The target is a YceI-like lipid/polyisoprenoid-binding domain protein from Flavobacteriales, and the binder is a 113-residue nanobody. Both chains are numbered sequentially, without an antibody numbering scheme.

Target sequence: MKKIILSLFCLLTISTLKAQEYSINSEKSIVEFNYVSEDAVGTINGVKGTIKFDPSDLSKSYFEGRANISTINTGNKTRDAHLNAPDYFDTEKYPEIIFKSESLSLVNEEYVMKGKMTIKDISNDEEITFKFDKGVFLGKCVVYSNDYKIKTQKNRDDSKILIKISVPIL

Starting nanobody: EVQLVESGGGVVQPGGSLRLSCVASRITIGTDTMAWYRQTPGNQRDWLATINDGGSTKYADSVKGRFTVSRDNAKNTVYLQMNSLRPEDTALYYCRDEYFGYWGQGTLVTVSS

Structure prediction before any mutation:
């Protein structure tokens, strides 16, 4: 009886751990964004973090992503340097944008994750829709820079940033 | 800078064919719905065709059965195959990334005898 119970416990623990965790390919990960009102497109590279994804039970899933803002590239070196400065992202003090998921759901064949996004010292609820296709997590998100008090605009709608996220697994 | 660059326009006789290409730089379009539009002088841009990220397509009635939209995500490119061209197809043709909202500069198609 003890040997049977131990074997069943080992099988359960191995299957659970193996099925749920992914290692991020940070070197091939990319965040693409468009600050719509400024017509400014850029990239942030090197996403790090944790992916636990169970499509059969979304309540067991957890995503944490960290993007290194110092890699920001808008195709304009002067703008990129300014974006890193203390009056914008202040990347010496706040080197990362952080997203931590709180819930996942499946809507019309797309996954929707809600969570907290932290930019500098401000955290807001944000929503990322994603697909997992051929070993890549492909996400889309809309944020507003006014909500983080960075490059604030008179109208919140003018602070819209469209985001695409590509996170290959190892 | 982001660019969508259309090519393949030109002068063709009625009943002829042309293939347009739209190549993107500095953005990845393979995850986006892409569309083709055309514009004649003094008019708004008319939607012609859409292709989503899964490859599903939709067409305006004026081009259905004559035009085919396709994509090659490895080349970051969208195509418009135009067959059975008519004089009323004469226009400036644009591609658009429907997620980021970017337009190409356009390529001119002239159908004349």
């Amino acid at each position: 009886m003890k040997k049977i119970i131990l074997s069943l416990f080992c099988l359960l623990t191995i299957s659970t751990l193996k099925a749920q965790e992914y290692s991020i390919n940070s070197e091939k990960s990319i965040v693409e964004f468009n600050y719509v009102s400024e017509d400014a497109v850029g990239t942030i590279n090197g996403v790090k973090g944790t992916i636990k994804f169970d499509p059969s039970d979304l309540s067991k899933s957890y995503f944490e992503g960290r993007a290194n803002i110092s890699t920001i590239n808008t195709g304009n070196k002067t703008r990129d340097a300014h974006l890193n400065a203390p009056d914008y992202f202040d990347t010496e003090k706040y080197p990362e944008i952080i997203f931590k998921s709180e819930s996942l759901s499946l809507v019309n064949e797309e996954y929707v994750m809600k969570g907290k996004m932290t930019i500098k010292d401000i955290s807001n609820d944000e929503e990322i829709t994603f697909k997992f296709d051929k070993g890549v997590f492909l996400g889309k998100c809309v944020v507003y820079s006014n909500d983080y008090k960075i490059k604030t605009q008179k109208n919140r709608d003018d602070s819209k940033i469209l985001i695409k996220i590509s996170v290959p697994i190892l | 800078e982001v660019q969508l660059v259309e090519s393949g326009g030109g002068v063709v006789q009625p009943g002829g064919s042309l293939r347009l290409s739209c190549v993107a730089s500095r953005i990845t379009i393979g995850t986006d719905t892409m569309a083709w539009y055309r514009q004649t002088p003094g008019n708004q841009r008319d939607w012609l065709a859409t292709i989503n990220d899964g490859g599903s397509t939709k067409y305006a009635d004026s081009v259905k059965g004559r035009f085919t939209v396709s994509r090659d995500n490895a080349k970051n490119t969208v195509y418009l195959q135009m067959n059975s061209l008519r004089p009323e197809d004469t226009a400036l043709y644009y591609c658009r990334d429907e997620y980021f909202g970017y337009w190409g500069q356009g390529t001119l198609v002239t159908v004349s005898s």

The site is mostly β-strand and lysine-rich, taking in target residues E32 to N34, V41, K131, L138, K140 to V142 and K160 to K164. The nanobody meets it chiefly through CDR1 and CDR3. All structures and binding outcomes here are computed predictions, not measurements. Each variant is compared with the template, the best design so far.

## Variant 1

G30S+T31D, both in CDR1, is predicted to bind more weakly. S30 only grazes target L138. D31 keeps threonine's packing on L138 and backbone hydrogen bond to target K140, and adds a salt bridge to target K164. However, binder T28 loses its side-chain hydrogen bond to target E32, which may outweigh that gain.

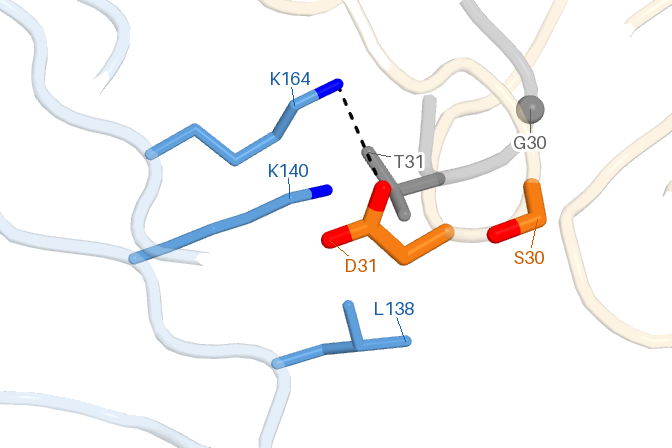
G30S+T31D near target L138, K140 and K164, with old side chains gray, new ones orange and target residues blue. These views use one predicted model apiece and draw its polar contacts as dashes; the text follows the consensus of the predictions, so the two can differ.

## Variant 2

T28D+Y99W is inferior by the score. In CDR1, D28 keeps the backbone hydrogen bonds to target E32 and K164 but loses threonine's side-chain bond to E32, and the two acids may repel. In CDR3, W99 trades packing on target L162 and K164 for C141, V142 and I163, and gives up tyrosine's hydrogen bond to the C141 backbone. The two effects cannot be separated here.

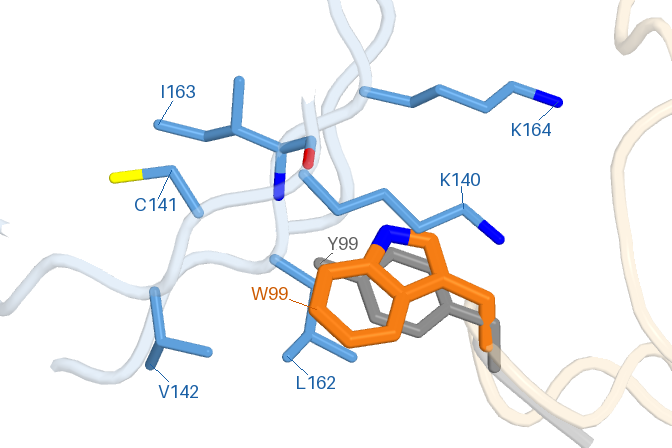
Y99W beside target K140 to V142 and L162 to K164.

## Variant 3

T31D+Y102I is predicted to improve binding and becomes the template. D31 makes the same contacts as threonine. In CDR3, I102 gives up tyrosine's contacts with target N34 and D39 but still packs on V41. Binder Q3 replaces V2 against V41, and binder R26 gains a hydrogen bond to the V41 backbone. The smaller side chain may let this edge settle closer, though neither replacement is isolated.

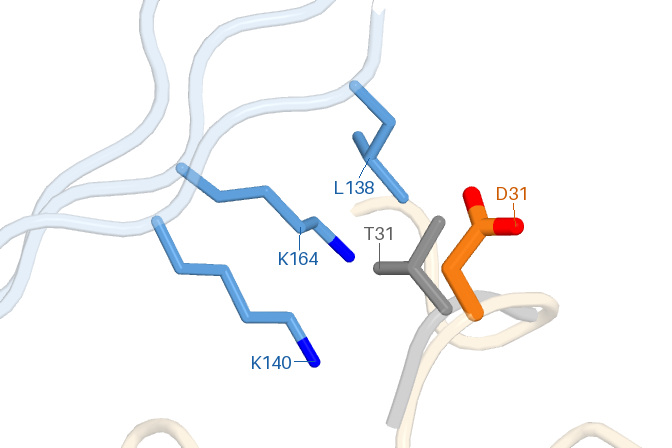
T31D with target L138, K140 and K164.

## Variant 4

F100L+I102Y is predicted to bind much worse. In CDR3, F100 lies across target E32, F33, N34, L162 and K164. Leucine keeps the backbone hydrogen bond to N34 but packs only on F33 and K164. The restored Y102 packs on target V41 as isoleucine does, so reduced coverage at position 100 is a plausible cause.

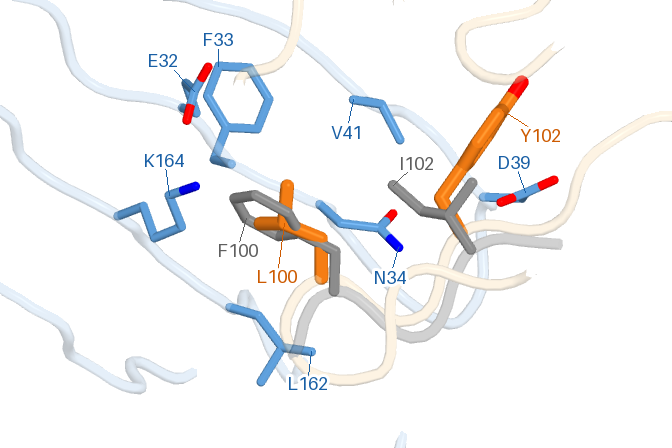
F100L+I102Y with target E32 to N34, V41, L162 and K164.

## Variant 5

D32E+F100L is predicted to destabilize the complex severely. No reliable binding pose emerges, so the new contacts are unknown. In the template, the CDR1 residue D32 forms salt bridges with target K140 and K164. Glutamate keeps the charge but may be too long for that geometry, while leucine again removes the ring at 100.

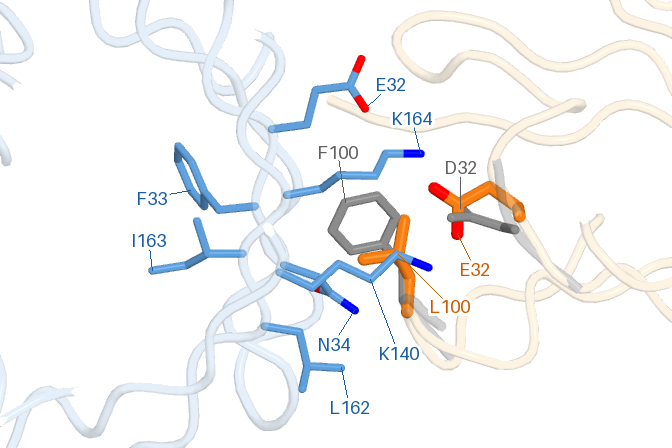
D32E+F100L laid onto the template's pose, near target F33, N34, K140 and K164.

## Variant 6

D31S+F100L is predicted to bind worse. S31 retains the backbone hydrogen bond to target K140 but no longer packs on L138. L100 rests on target E32, F33 and L162, again covering less than phenylalanine. Binder R26 and T28 also lose hydrogen bonds, to target V41 and E32 respectively, suggesting that the loosening spreads along CDR1.

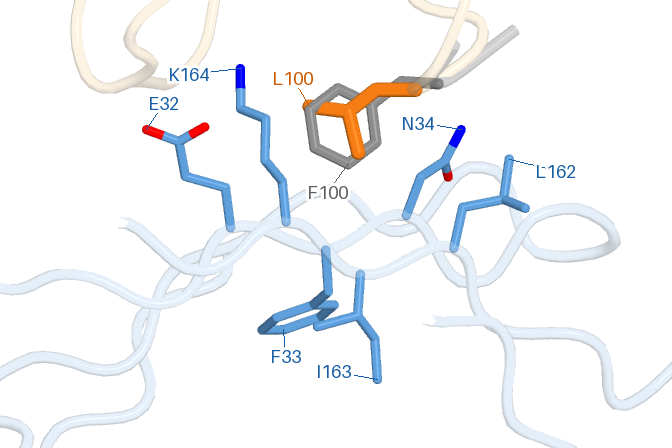
F100L among target E32 to N34 and L162 to K164.

## Variant 7

On its own, I102F is predicted to impair binding. The ring packs on target N34 as well as V41, but binder R26 loses its hydrogen bond to the V41 backbone. Extra bulk at 102 may cost more in neighboring contacts than it adds in packing.

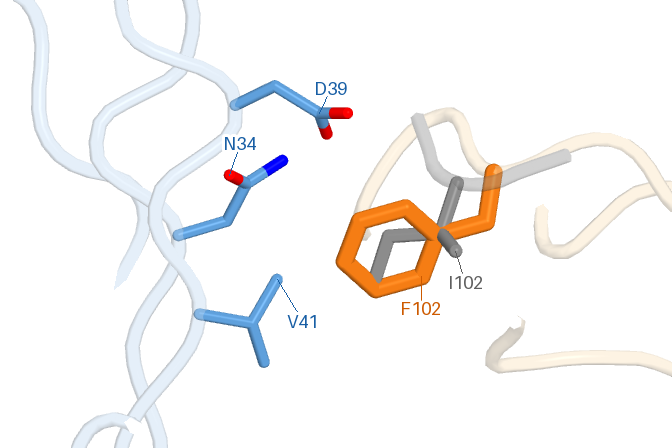
I102F beside target N34, D39 and V41.

## Variant 8

R26Y+F100D is far inferior by the score, and it has no dependable pose. The replacements remove the CDR1 arginine that hydrogen-bonds to the backbones of target V41 and T74, and put a small acid where a ring packed beside target E32. Either change could be damaging.

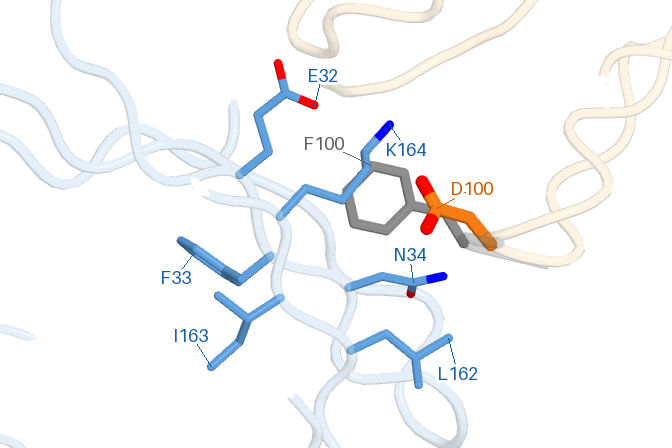
F100D with target E32 to N34 and L162 to K164.

## Variant 9

With R26E, the nanobody is predicted to bind more weakly. Glutamate only brushes target T43, and the hydrogen bonds to V41 and T74 disappear. Arginine's long side chain can donate hydrogen bonds to backbone carbonyls and a carboxylate cannot, which probably explains the loss.

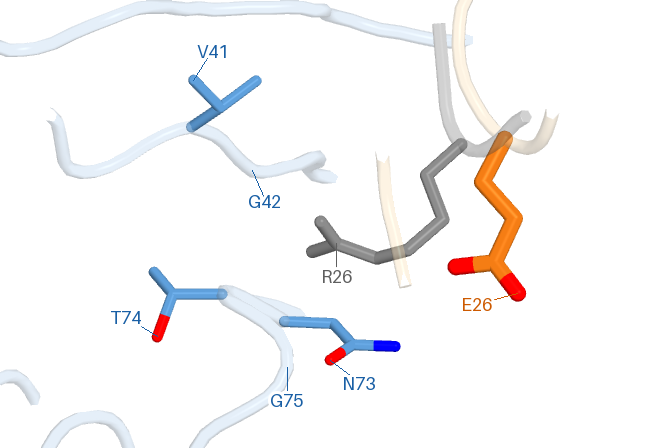
R26E near target V41, G42 and N73 to G75.

## Variant 10

T28N+F100W is predicted to bind far worse. N28, like D28 before it, keeps the backbone hydrogen bonds but lacks the side-chain bond to target E32. W100 retains phenylalanine's contacts and adds target I163, yet binder Y99 loses its bond to target C141 and binder I102 leaves V41. The larger ring may displace its CDR3 neighbors.

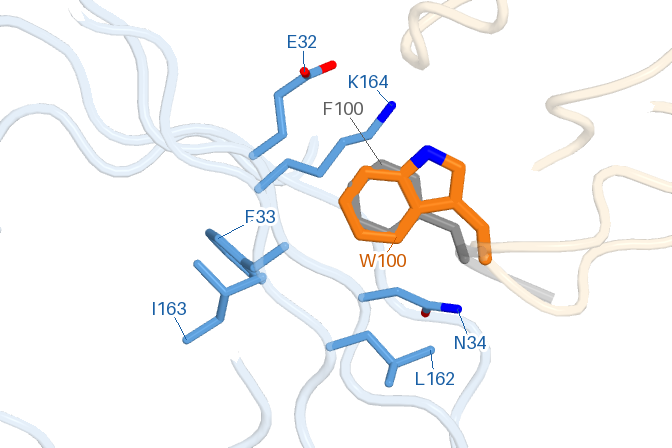
F100W among target E32 to N34 and L162 to K164.

## Variant 11

Y99W alone is predicted to bind more tightly and is carried forward. Tryptophan gives up packing on target L162 and the hydrogen bond to C141, but spreads over K140, C141, V142 and I163 and still bonds to the I163 backbone. Binder I102 now packs on target N34. The broad indole appears to suit this strand surface, which points to T28D as the liability in variant 2, although that template differed.

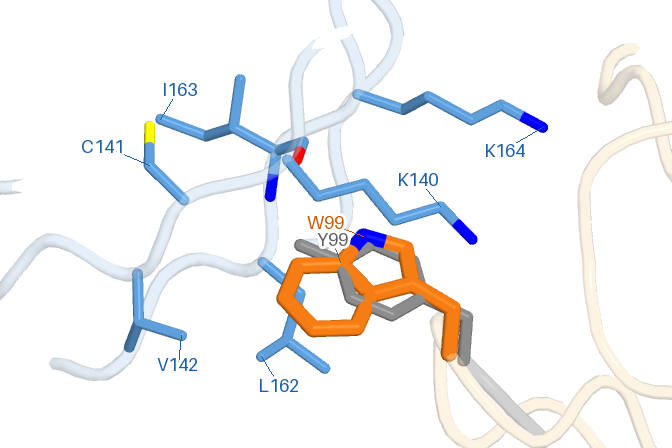
Y99W against target K140 to V142 and L162 to K164.

## Variant 12

D31V+I102Y is predicted to impair binding greatly. V31 packs on target L138 and K164 but loses the backbone hydrogen bond to K140. Y102 leaves target N34 and scarcely reaches V41, and binder R26 loses its bonds to target V41 and T74. A new salt bridge from binder D97 to target K164 apparently cannot compensate.

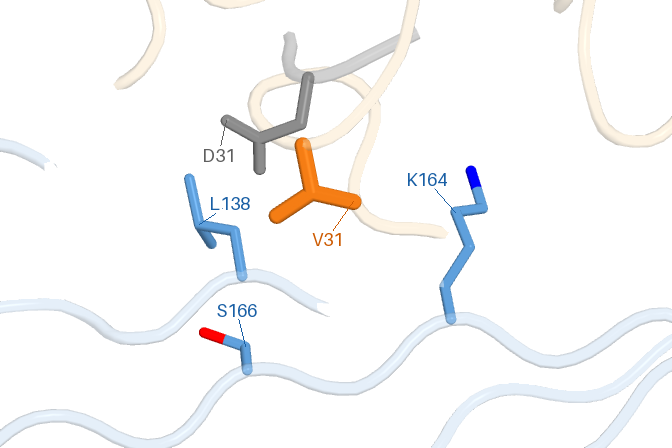
D31V with target L138, K164 and S166.

## Variant 13

F100V+G101D, both in CDR3, is predicted to bind much more weakly, and its placement on the target is uncertain. Valine is probably too small to cover the patch under F100. G101 had only slight contact with target L162, and the effect of aspartate there cannot be judged separately.

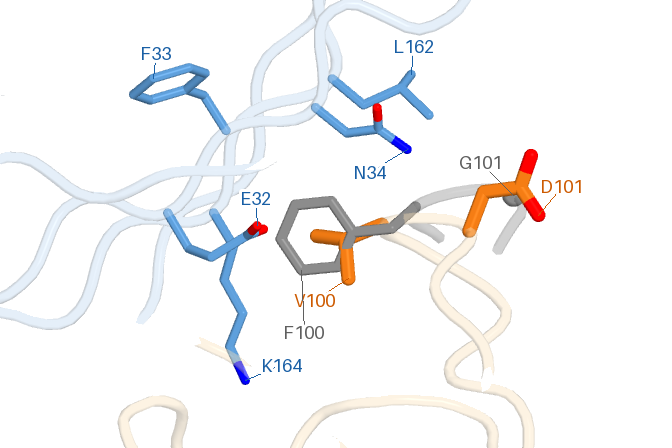
F100V+G101D near target E32 to N34, L162 and K164.

## Variant 14

N52T+G101E is superior by the score and becomes the template. Position 52, in CDR2, makes no lasting target contact as either residue. E101 forms a salt bridge with target K160 and packs on L162, which glycine hardly reached. These contacts make G101E the likelier source of the gain, though it is not tested alone.

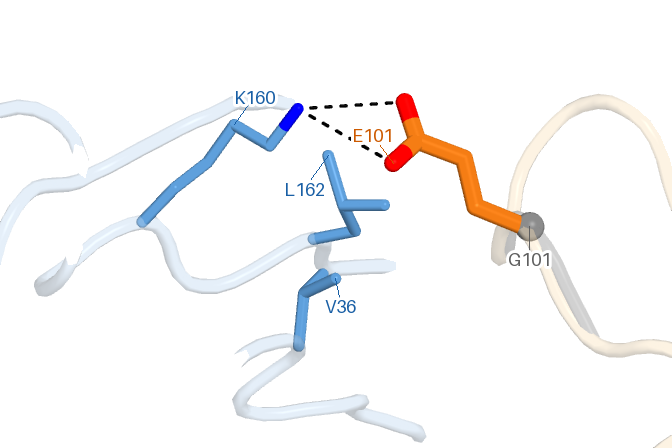
G101E with target V36, K160 and L162.

## Variant 15

D31L is predicted to destabilize the complex. Leucine keeps both the packing on target L138 and the backbone hydrogen bond to K140, so the contacts do not explain the result. Aspartate may benefit from the general positive charge of the nearby lysines.

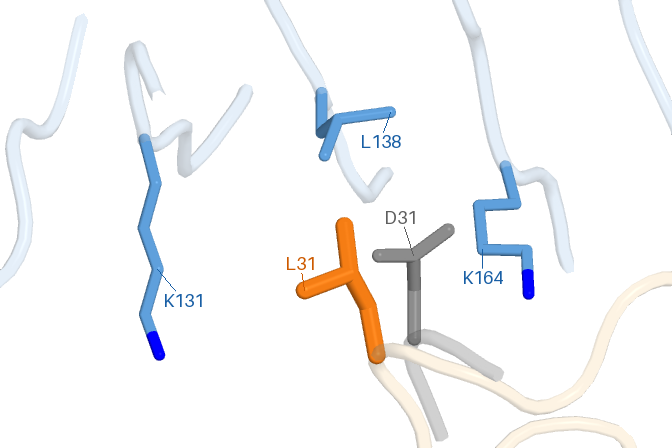
D31L near target K131, L138 and K164.

## What the predictions favor

The best design is variant 14, which carries T31D+N52T+Y99W+G101E+Y102I. It has a confidently modelled interface and is predicted to bind far better than the starting nanobody.

Final sequence: EVQLVESGGGVVQPGGSLRLSCVASRITIGDDTMAWYRQTPGNQRDWLATITDGGSTKYADSVKGRFTVSRDNAKNTVYLQMNSLRPEDTALYYCRDEWFEIWGQGTLVTVSS

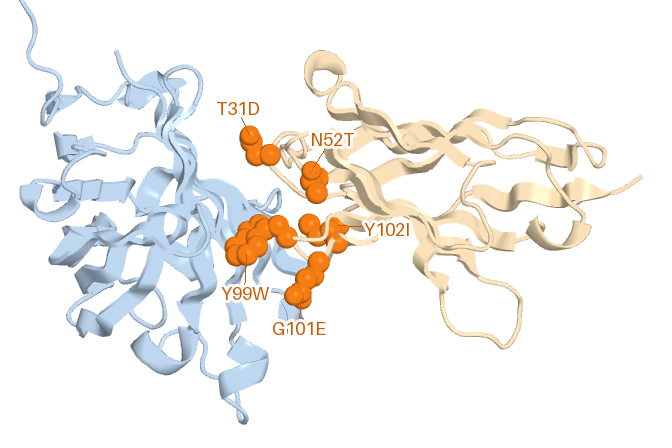
The final complex, with the target pale blue, the nanobody pale orange and side chains that differ from the start as orange spheres.

The predictions favor an aromatic CDR3 center with acidic residues around it. Binder W99 covers target K140 to V142 and I163, while F100 spans E32 to N34, L162 and K164. Binder D32 pairs with target K140 and K164, D53 with K131, and E101 with K160, and aspartate is preferred to leucine at 31. At the other edge, the predictions favor R26 as a donor to the target backbone, T28 as a hydrogen-bonding partner for target E32, and a compact isoleucine at 102.

They argue against acids at binder positions 26 and 28, aliphatic side chains at 31, and aromatic rings at 102. Every variant that replaces F100, with a smaller or a larger residue, is also predicted to bind worse, although each carries a second replacement.